# Designing a minibinder for Baculoviral IAP repeat-containing protein 5.2

The target is Baculoviral IAP repeat-containing protein 5.2 from Schistocephalus solidus.

Target sequence: MLNSEFEVHDPLRFAPTRLSTFKTWPFAGQVKCRPETLAEAGFLHRPDLSDDCVQCFVCLKTLDGWEAHEDPWKEHEKHSPDCPYVKLGQPYENLTCRQIVELETSRFKHFYMDVFTRAVDPRIKHLDELVAALHAGVSVYEPQEKSTITNSNRSRRNTRTKKGK

Starting binder: RKRRKSRKDRRKDRKRRRRRRLLSKIAKLLRQLVLFKAFYWAFLAVLDLLEDEFLDRVDDDNNPVRLDFFVFFFQMRFQAFMQYFKSALN

Backbone model:
Amino acid sequence: MLNSEFEVHDPLRFAPTRLSTFKTWPFAGQVKCRPETLAEAGFLHRPDLSDDCVQCFVCLKTLDGWEAHEDPWKEHEKHSPDCPYVKLGQPYENLTCRQIVELETSRFKHFYMDVFTRAVDPRIKHLDELVAALHAGVSVYEPQEKSTITNSNRSRRNTRTKKGK
Amino acid sequence: RKRRKSRKDRRKDRKRRRRRRLLSKIAKLLRQLVLFKAFYWAFLAVLDLLEDEFLDRVDDDNNPVRLDFFVFFFQMRFQAFMQYFKSALN
């Protein structure tokens, strides 16, 4: 559960701060997907989503389902090739002023794109339900408190970002 | 003396009320989606203009520009848009 507002001075733009988010990382020992290399590749730990889920501080891409041999930079580039952090390939503190402007603008766009998507998707889903009820001519059934919707599709070897609108 | 409505008339009345409620909810959701799309496009357009203005002032090799200063003014100018966006979701 992150901030609902864009953070101008987000300390997560620095790798040591991202590294500090890795408190319960499930891999140990000499593996490629270590907290240190994940943080260097732009990732922070998201254990609230799953125990091996990470998220880029710029493009907000989430990745999980890690295997010990996987290289964080290569996986970041593979699953988010347009991410400005991936394209720059260097730490935040090494960037020129122009590079920082472009990176921060992209971070701002991704933040609000994520906010917009999270607001729109449930409304489209609810609209589809209402249209279906209208076509069926059924009574308006009040939603119950609800039984938890089981999310059995949580297997995740893929990008988290859906290209669906 | 009031006339008793038939069972068929009461069913037609209930069906009309349910249809109106559904259409009202659909109209509200469509309005929210239209407003959201309008805010999103306005946001992108304003952000592109501000990025261009900001990049015109930045030298790659000189003293770092205080990016926080410009982003702070971004947020102040977008607060009104964000308030409209949040209210449109209600």
């Amino acid at each position: 559960m992150l901030n609902s507002e864009f953070e101008v001075h987000d300390p997560l733009r620095f790798a040591p701060t991202r590294l500090s988010t890795f408190k319960t990382w499930p891999f140990a020992g000499q593996v490629k997907c270590r907290p240190e290399t994940l943080a260097e590749a732009g990732f922070l730990h998201r254990p609230d989503l799953s125990d091996d889920c990470v998220q880029c501080f710029v493009c907000l891409k989430t990745l999980d389902g890690w295997e010990a041999h996987e290289d964080p930079w290569k996986e970041h580039e593979k699953h988010s090739p347009d991410c400005p952090y991936v394209k720059l390939g260097q730490p935040y503190e090494n960037l020129t002023c122009r590079q920082i402007v472009e990176l921060e603008t992209s971070r701002f766009k991704h933040f609000y794109m994520d906010v917009f998507t999270r607001a729109v998707d449930p409304r489209i889903k609810h609209l589809d339900e209402l249209v279906a009820a209208l076509h069926a001519g059924v009574s308006v059934y009040e939603p119950q408190e609800k039984s938890t919707i089981t999310n059995s599709n949580r297997s995740r070897r893929n990008t988290r970002t859906k290209k669906g609108k | 003396r009031k006339r008793r409505k038939s069972r068929k008339d009461r069913r037609k009345d209930r069906k009309r009320r349910r249809r109106r409620r559904l259409l009202s909810k659909i109209a509200k959701l469509l309005r929210q989606l239209v407003l959201f799309k309008a805010f999103y496009w306005a946001f992108l357009a304003v952000l592109d203009l501000l990025e261009d203005e900001f990049l015109d002032r930045v030298d790659d090799d000189n003293n770092p520009v205080r990016l926080d200063f410009f982003v702070f003014f971004f947020q102040m100018r977008f607060q009104a848009f964000m308030q409209y966006f949040k209210s449109a979701l209600n």

Every structure and every effect on binding described here is a computer prediction, and none has been measured.

Mutant 1. The binder changes L to Y at position 23, in its first helix, and Q to L at position 75, in its second. It ranks level with the starting design, which remains the incumbent. Y23 settles against the target's L134, which leucine only grazed, and L75 makes firmer contact with the target's F6 and F108. The binder's D68 meanwhile loses its hydrogen bond to the target's H9, perhaps offsetting the added packing.

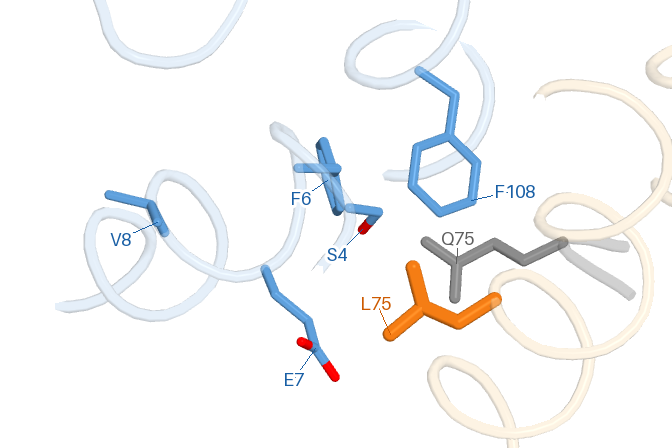
Q to L at position 75 beside the target's F6, V8 and F108, with the old side chain gray, the new one orange and target residues blue. Here and below, any dashes link polar atoms that lie close in one sampled model; the text goes by what most predictions agree on, which may be fewer bonds.

Mutant 2. L goes to F at position 30 and L to W at position 33, both in the first helix. Together they are predicted to impair binding severely, and both are dropped. The leucines lay near the target's L127 and against its I124, respectively, but the mutant cannot be placed reliably on the target. Crowding by the aromatic rings is plausible, though either could be responsible.

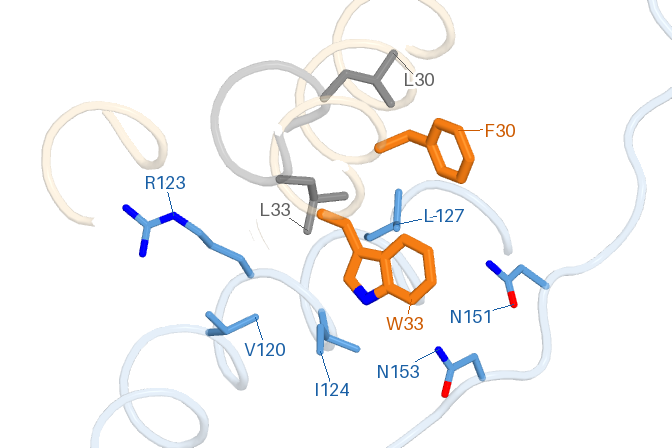
L to W at position 33 and L to F at position 30, with the target's R123, I124 and L127.

Mutant 3. This mutant takes L to I at position 33 and F to L at position 36. Predicted affinity rises, and it becomes the incumbent. I33 keeps the contact with the target's I124 and adds R123. Where F36 lay on the target's F116 and V120, L36 meets A119, V120 and R123. Medium-sized aliphatic side chains may fit this stretch of helix more closely, but the credit belongs to the pair.

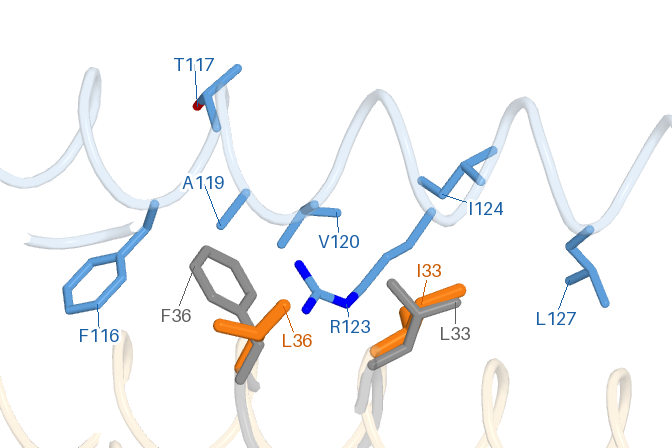
F to L at position 36 and L to I at position 33, with the target's F116, A119, V120, R123 and I124.

Mutant 4. In the second helix, F becomes V at position 74 and Q becomes L at position 75. The calculation has no real preference, so the incumbent stays. V74 still touches the target's F108 despite its smaller size. L75 retains glutamine's packing on the target's F6 and F108 but cannot form its hydrogen bond to the F6 backbone, which suggests that bond is dispensable.

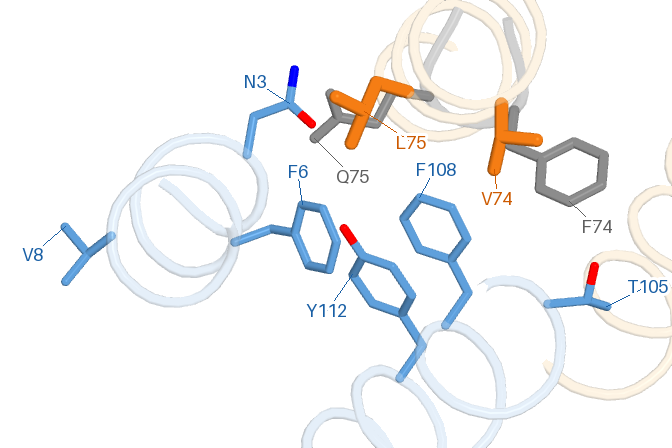
Q to L at position 75 and F to V at position 74, with the target's F6 and F108.

Mutant 5. The changes are K to Y at position 15 and D to L at position 60, near opposite ends of the first helix. Predicted affinity holds steady, and neither is kept. Y15 rests on the target's G137, which lysine hardly reached, while L60 adds the target's C97 to aspartate's contact with R98. However, the binder's L55 and V58 lose contacts with R98 and C97, so packing seems merely redistributed.

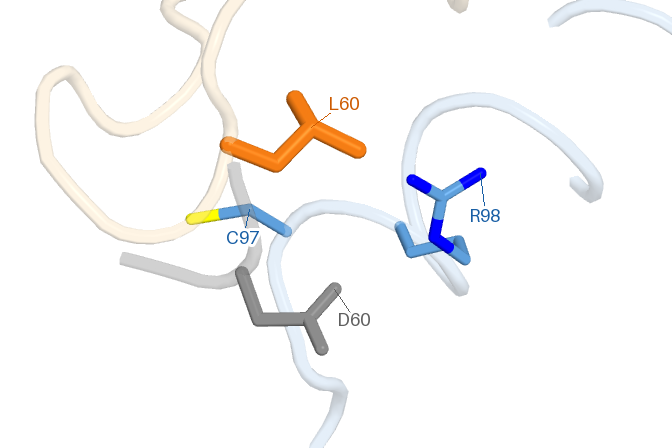
D to L at position 60 beside the target's C97 and R98, with the old binder overlaid on the new pose.

Mutant 6. Q is replaced by R at position 32, and E by D at position 51. The mutant is inferior by the score and is set aside. Q32 was hydrogen-bonded to the target's R123, whereas R32 brings a positive charge up against that positive residue. D51 touches the target's T105 just as glutamate did. Repulsion at position 32 is the likelier cause, although it is not tested alone.

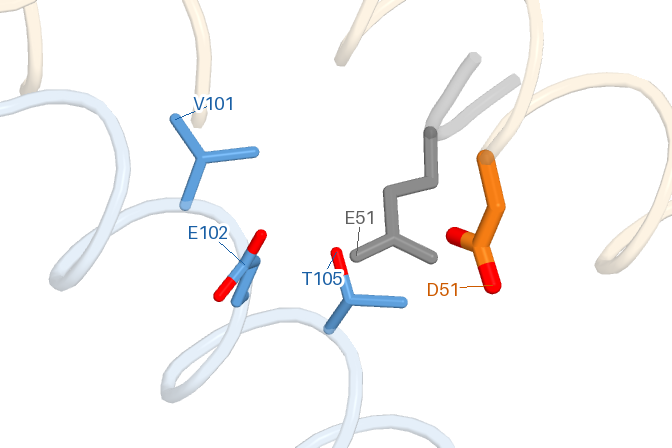
E to D at position 51, with the target's V101, E102 and T105.

Mutant 7. Here the only change is L to M at position 44, in the first helix. The ranking barely moves, and the incumbent stands. Flexible methionine keeps leucine's contact with the target's K109 and also reaches Y112, while the binder's D68 lets go of the target's H9. Either hydrophobic side chain appears acceptable here.

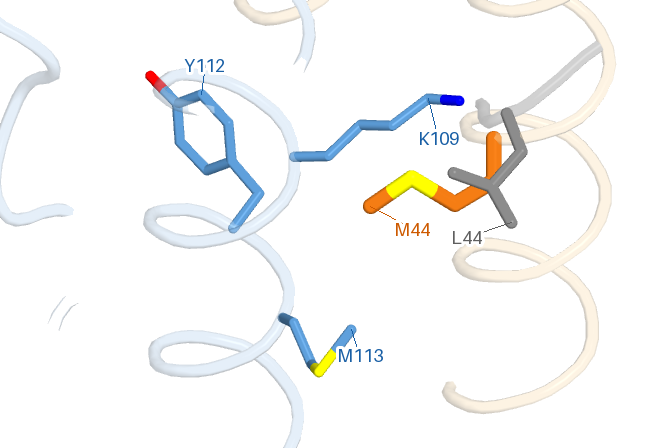
L to M at position 44, with the target's K109, Y112 and M113.

Mutant 8. R changes to H at position 18, and L to I at position 67. No clear effect on binding is predicted, so both are discarded. Arginine's hydrogen bond to the backbone of the target's A133 gives way to one from histidine to S139. In the second helix, I67 stays on the target's I100 but trades E104 for C97. Both look like even exchanges.

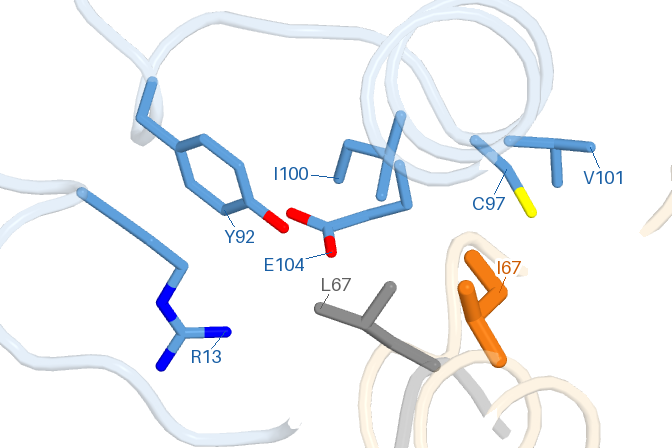
L to I at position 67, with the target's C97, I100 and E104.

Mutant 9. The second helix receives F to H at position 70 and Q to R at position 75. The result ties with the incumbent and is not adopted. F70 packed against the target's V101, but the more polar histidine finds no lasting partner. R75 forms a salt bridge with the target's D10, yet also approaches its positively charged R13, so gains and losses may cancel.

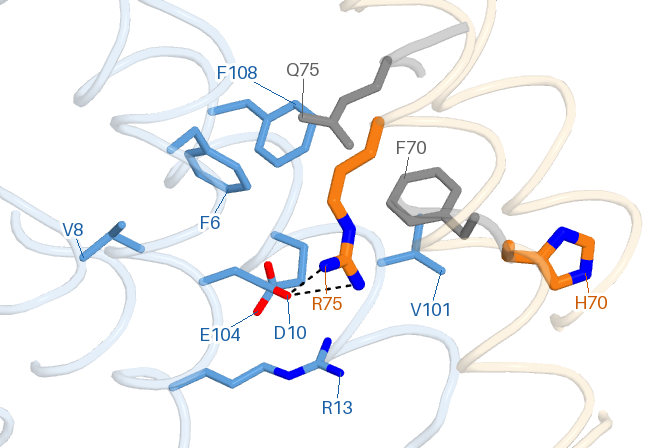
Q to R at position 75 and F to H at position 70, with the target's D10, R13, V101 and F108.

Mutant 10. F goes to L at position 74, and F to V at position 85. The calculation favors this pair, and both are carried forward. L74 keeps the contact with the target's F108, and V85 holds its F116 while giving up L2. Elsewhere the binder's R18 gains hydrogen bonds to the backbone of the target's G137 and V138, and the binder's D48 loses its salt bridge to the target's K109. Smaller side chains may let the binder settle differently, but the local contacts do not explain the gain.

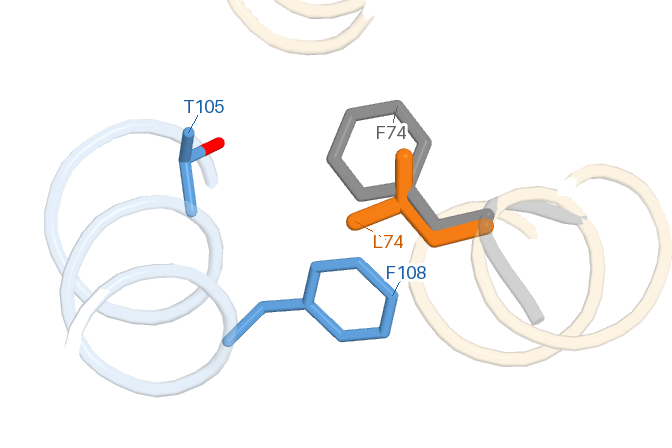
F to L at position 74, with the target's T105 and F108.

Mutant 11. This one combines I to M at position 33 with L to W at position 44. It ranks worse, leaving the incumbent in place. M33 touches the same target residues as isoleucine, R123, I124 and L127, and W44 extends from the target's K109 to M113. Yet the binder's I26 and L30 lose contact with the target's V131 and L127. The longer or bulkier side chain may hold the helices apart, and the blame cannot be divided.

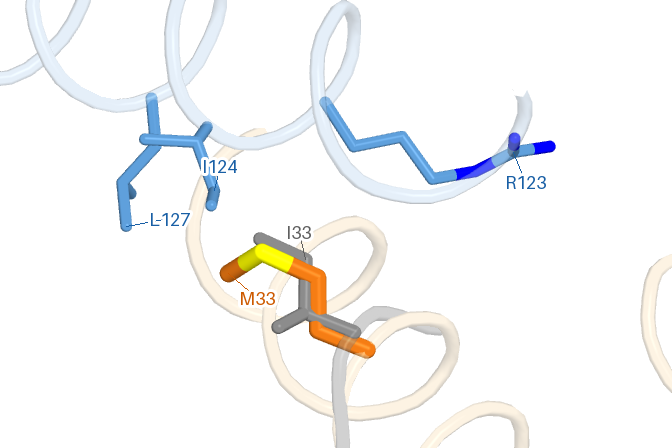
I to M at position 33, with the target's R123, I124 and L127.

Mutant 12. Around the turn between the binder's helices, D becomes Q at position 59 and P becomes L at position 64. Predicted affinity is essentially unchanged, and neither change is retained. The old residues only brushed the target's R98 and C97, respectively, and the new ones make no consistent contact, so these positions probably contribute little.

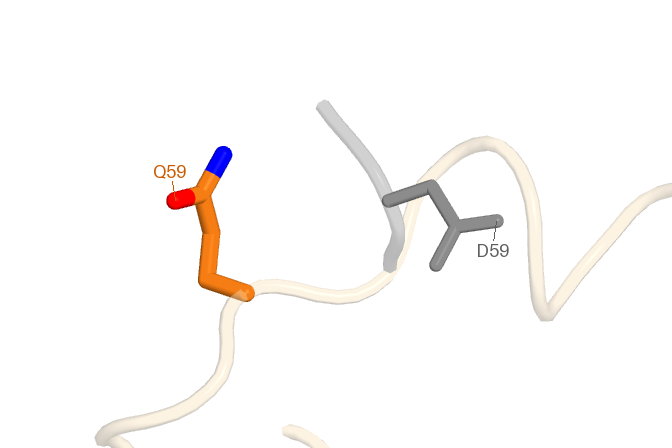
D to Q at position 59, with the old binder overlaid on the new pose and no target residue near enough to draw.

Mutant 13. The first helix takes K to R at position 25 and L to A at position 36. The calculation disfavors the mutant, so the incumbent remains. R25 keeps lysine's contact with the target's L130, reaches E142 and hydrogen-bonds to H126. L36 was nestled among the target's L2, F116, A119, V120 and R123, whereas alanine only skims F116 and V120. That lost packing probably explains the decline, though the change is not isolated.

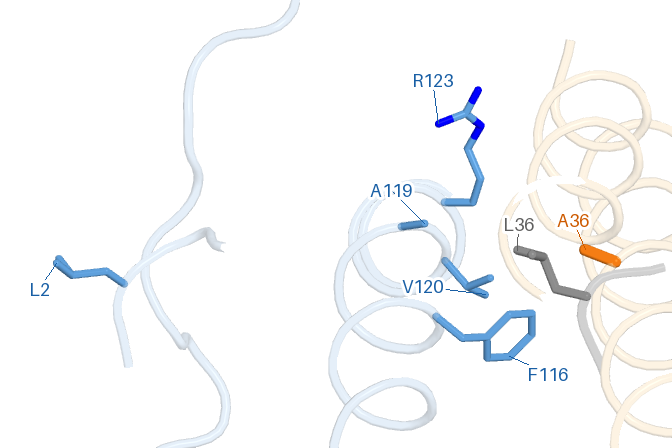
L to A at position 36, with the target's L2, F116, A119, V120 and R123.

Mutant 14. L is changed to F at position 29, and V to I at position 58. The mutant is neither superior nor inferior by the score, and is passed over. F29 stays on the target's R123 and H126 but swaps L127 for L130. I58 adds the target's V101 to valine's contacts with C97 and R98. Both sites seem to tolerate extra hydrophobic bulk without rewarding it.

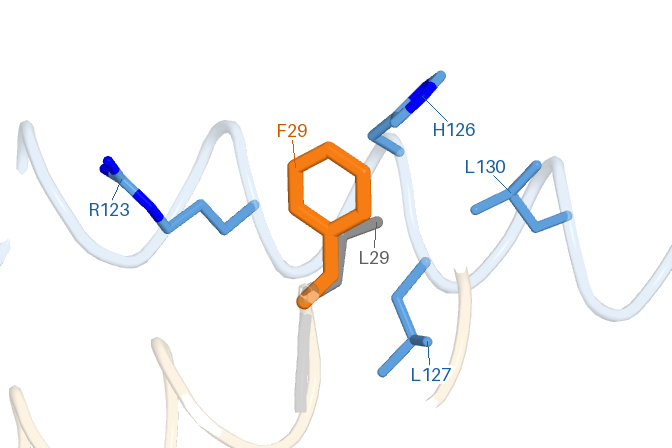
L to F at position 29, with the target's R123, H126, L127 and L130.

Mutant 15. The changes are R to Y at position 18 and L to M at position 55. Binding is predicted to stay much the same, and the incumbent holds. Y18 gives up arginine's hydrogen bonds to the target's G137 and V138 and only grazes A133. M55 packs like leucine on the target's R98, V101 and E102, adding a backbone hydrogen bond to R98. The bonds from position 18 therefore look replaceable.

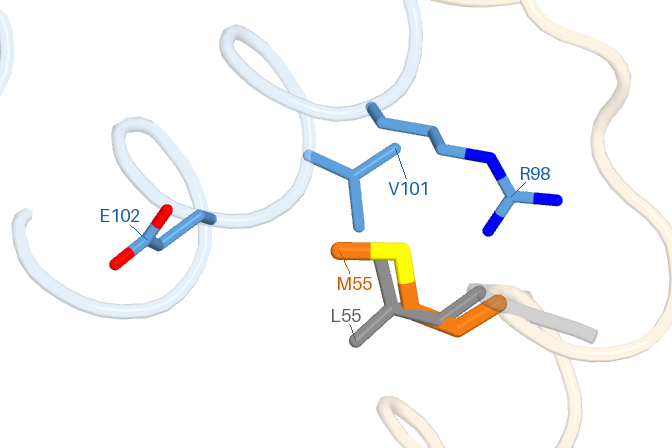
L to M at position 55, with the target's R98, V101 and E102.

Mutant 16. A single change, A to K at position 42, is made in the first helix. It is predicted to improve binding and gives a new incumbent. Neither residue has a stable contact with the target, so there is no direct explanation. Nearby, the binder's K37 now meets the target's F116, and the binder's Y40 and L44 meet its Y112. Lysine may act indirectly, by shifting how the helix sits.

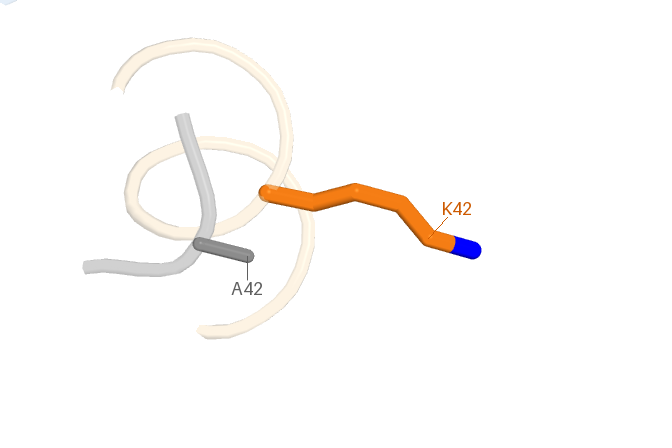
A to K at position 42, with no target residue near enough to draw.

Mutant 17. E goes to R at position 51, and Q to R at position 75. The mutant ranks alongside the incumbent and does not replace it. R51 keeps the contact with the target's T105 but puts positive charge near its K109. R75 still packs on the target's F108 and again pairs with D10 close to R13. Attraction and repulsion may roughly balance.

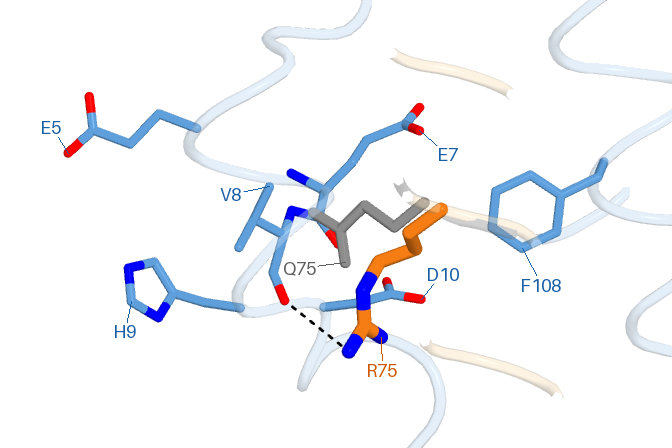
Q to R at position 75, with the target's V8, H9, D10 and F108.

The best design overall is mutant 16, which ranks far better than the start and has a confidently predicted interface. It carries L to I at position 33, F to L at 36, A to K at 42, F to L at 74 and F to V at 85.

Final binder: RKRRKSRKDRRKDRKRRRRRRLLSKIAKLLRQIVLLKAFYWKFLAVLDLLEDEFLDRVDDDNNPVRLDFFVFFLQMRFQAFMQYVKSALN

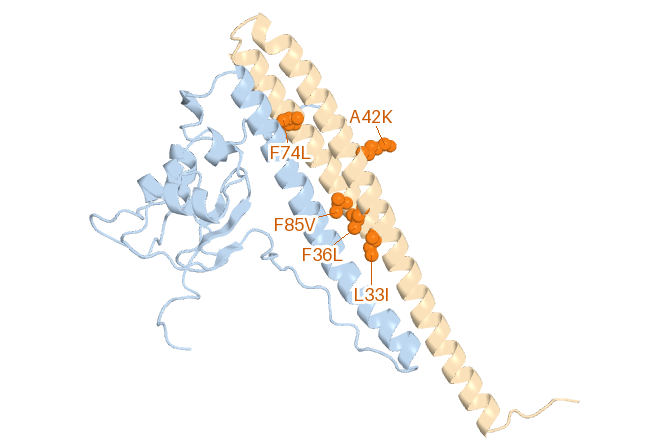
The final complex, with the target pale blue, the binder pale orange and side chains that differ from the start as orange spheres.

The predictions favor a long hydrophobic face laid along the target's helix from C97 to L134. The binder's L22, I26, L29 and L30 cover the target's R123 to L134, and the binder's I33 and L36 fill the stretch from F116 to I124. The binder's Y40, F43, L44 and L47 gather around the target's Y112, while its L55 and V58 meet the target's R98. From the second helix, L74, F78, F81 and V85 cover the target's F108 to V115. Many of these positions were never varied, so their roles rest on modelled contacts alone.

Among the variants tried, the calculation prefers medium or small aliphatic side chains at binder positions 33, 36, 74 and 85, and lysine at 42, away from the interface. Neutral, hydrogen-bonding glutamine suits position 32, opposite the target's R123. Extra packing at the edges and a salt bridge from position 75 bring no predicted gain. The changes to avoid, all judged in pairs, are aromatic rings at 30 and 33, methionine at 33 with tryptophan at 44, alanine at 36, and a positive charge at 32.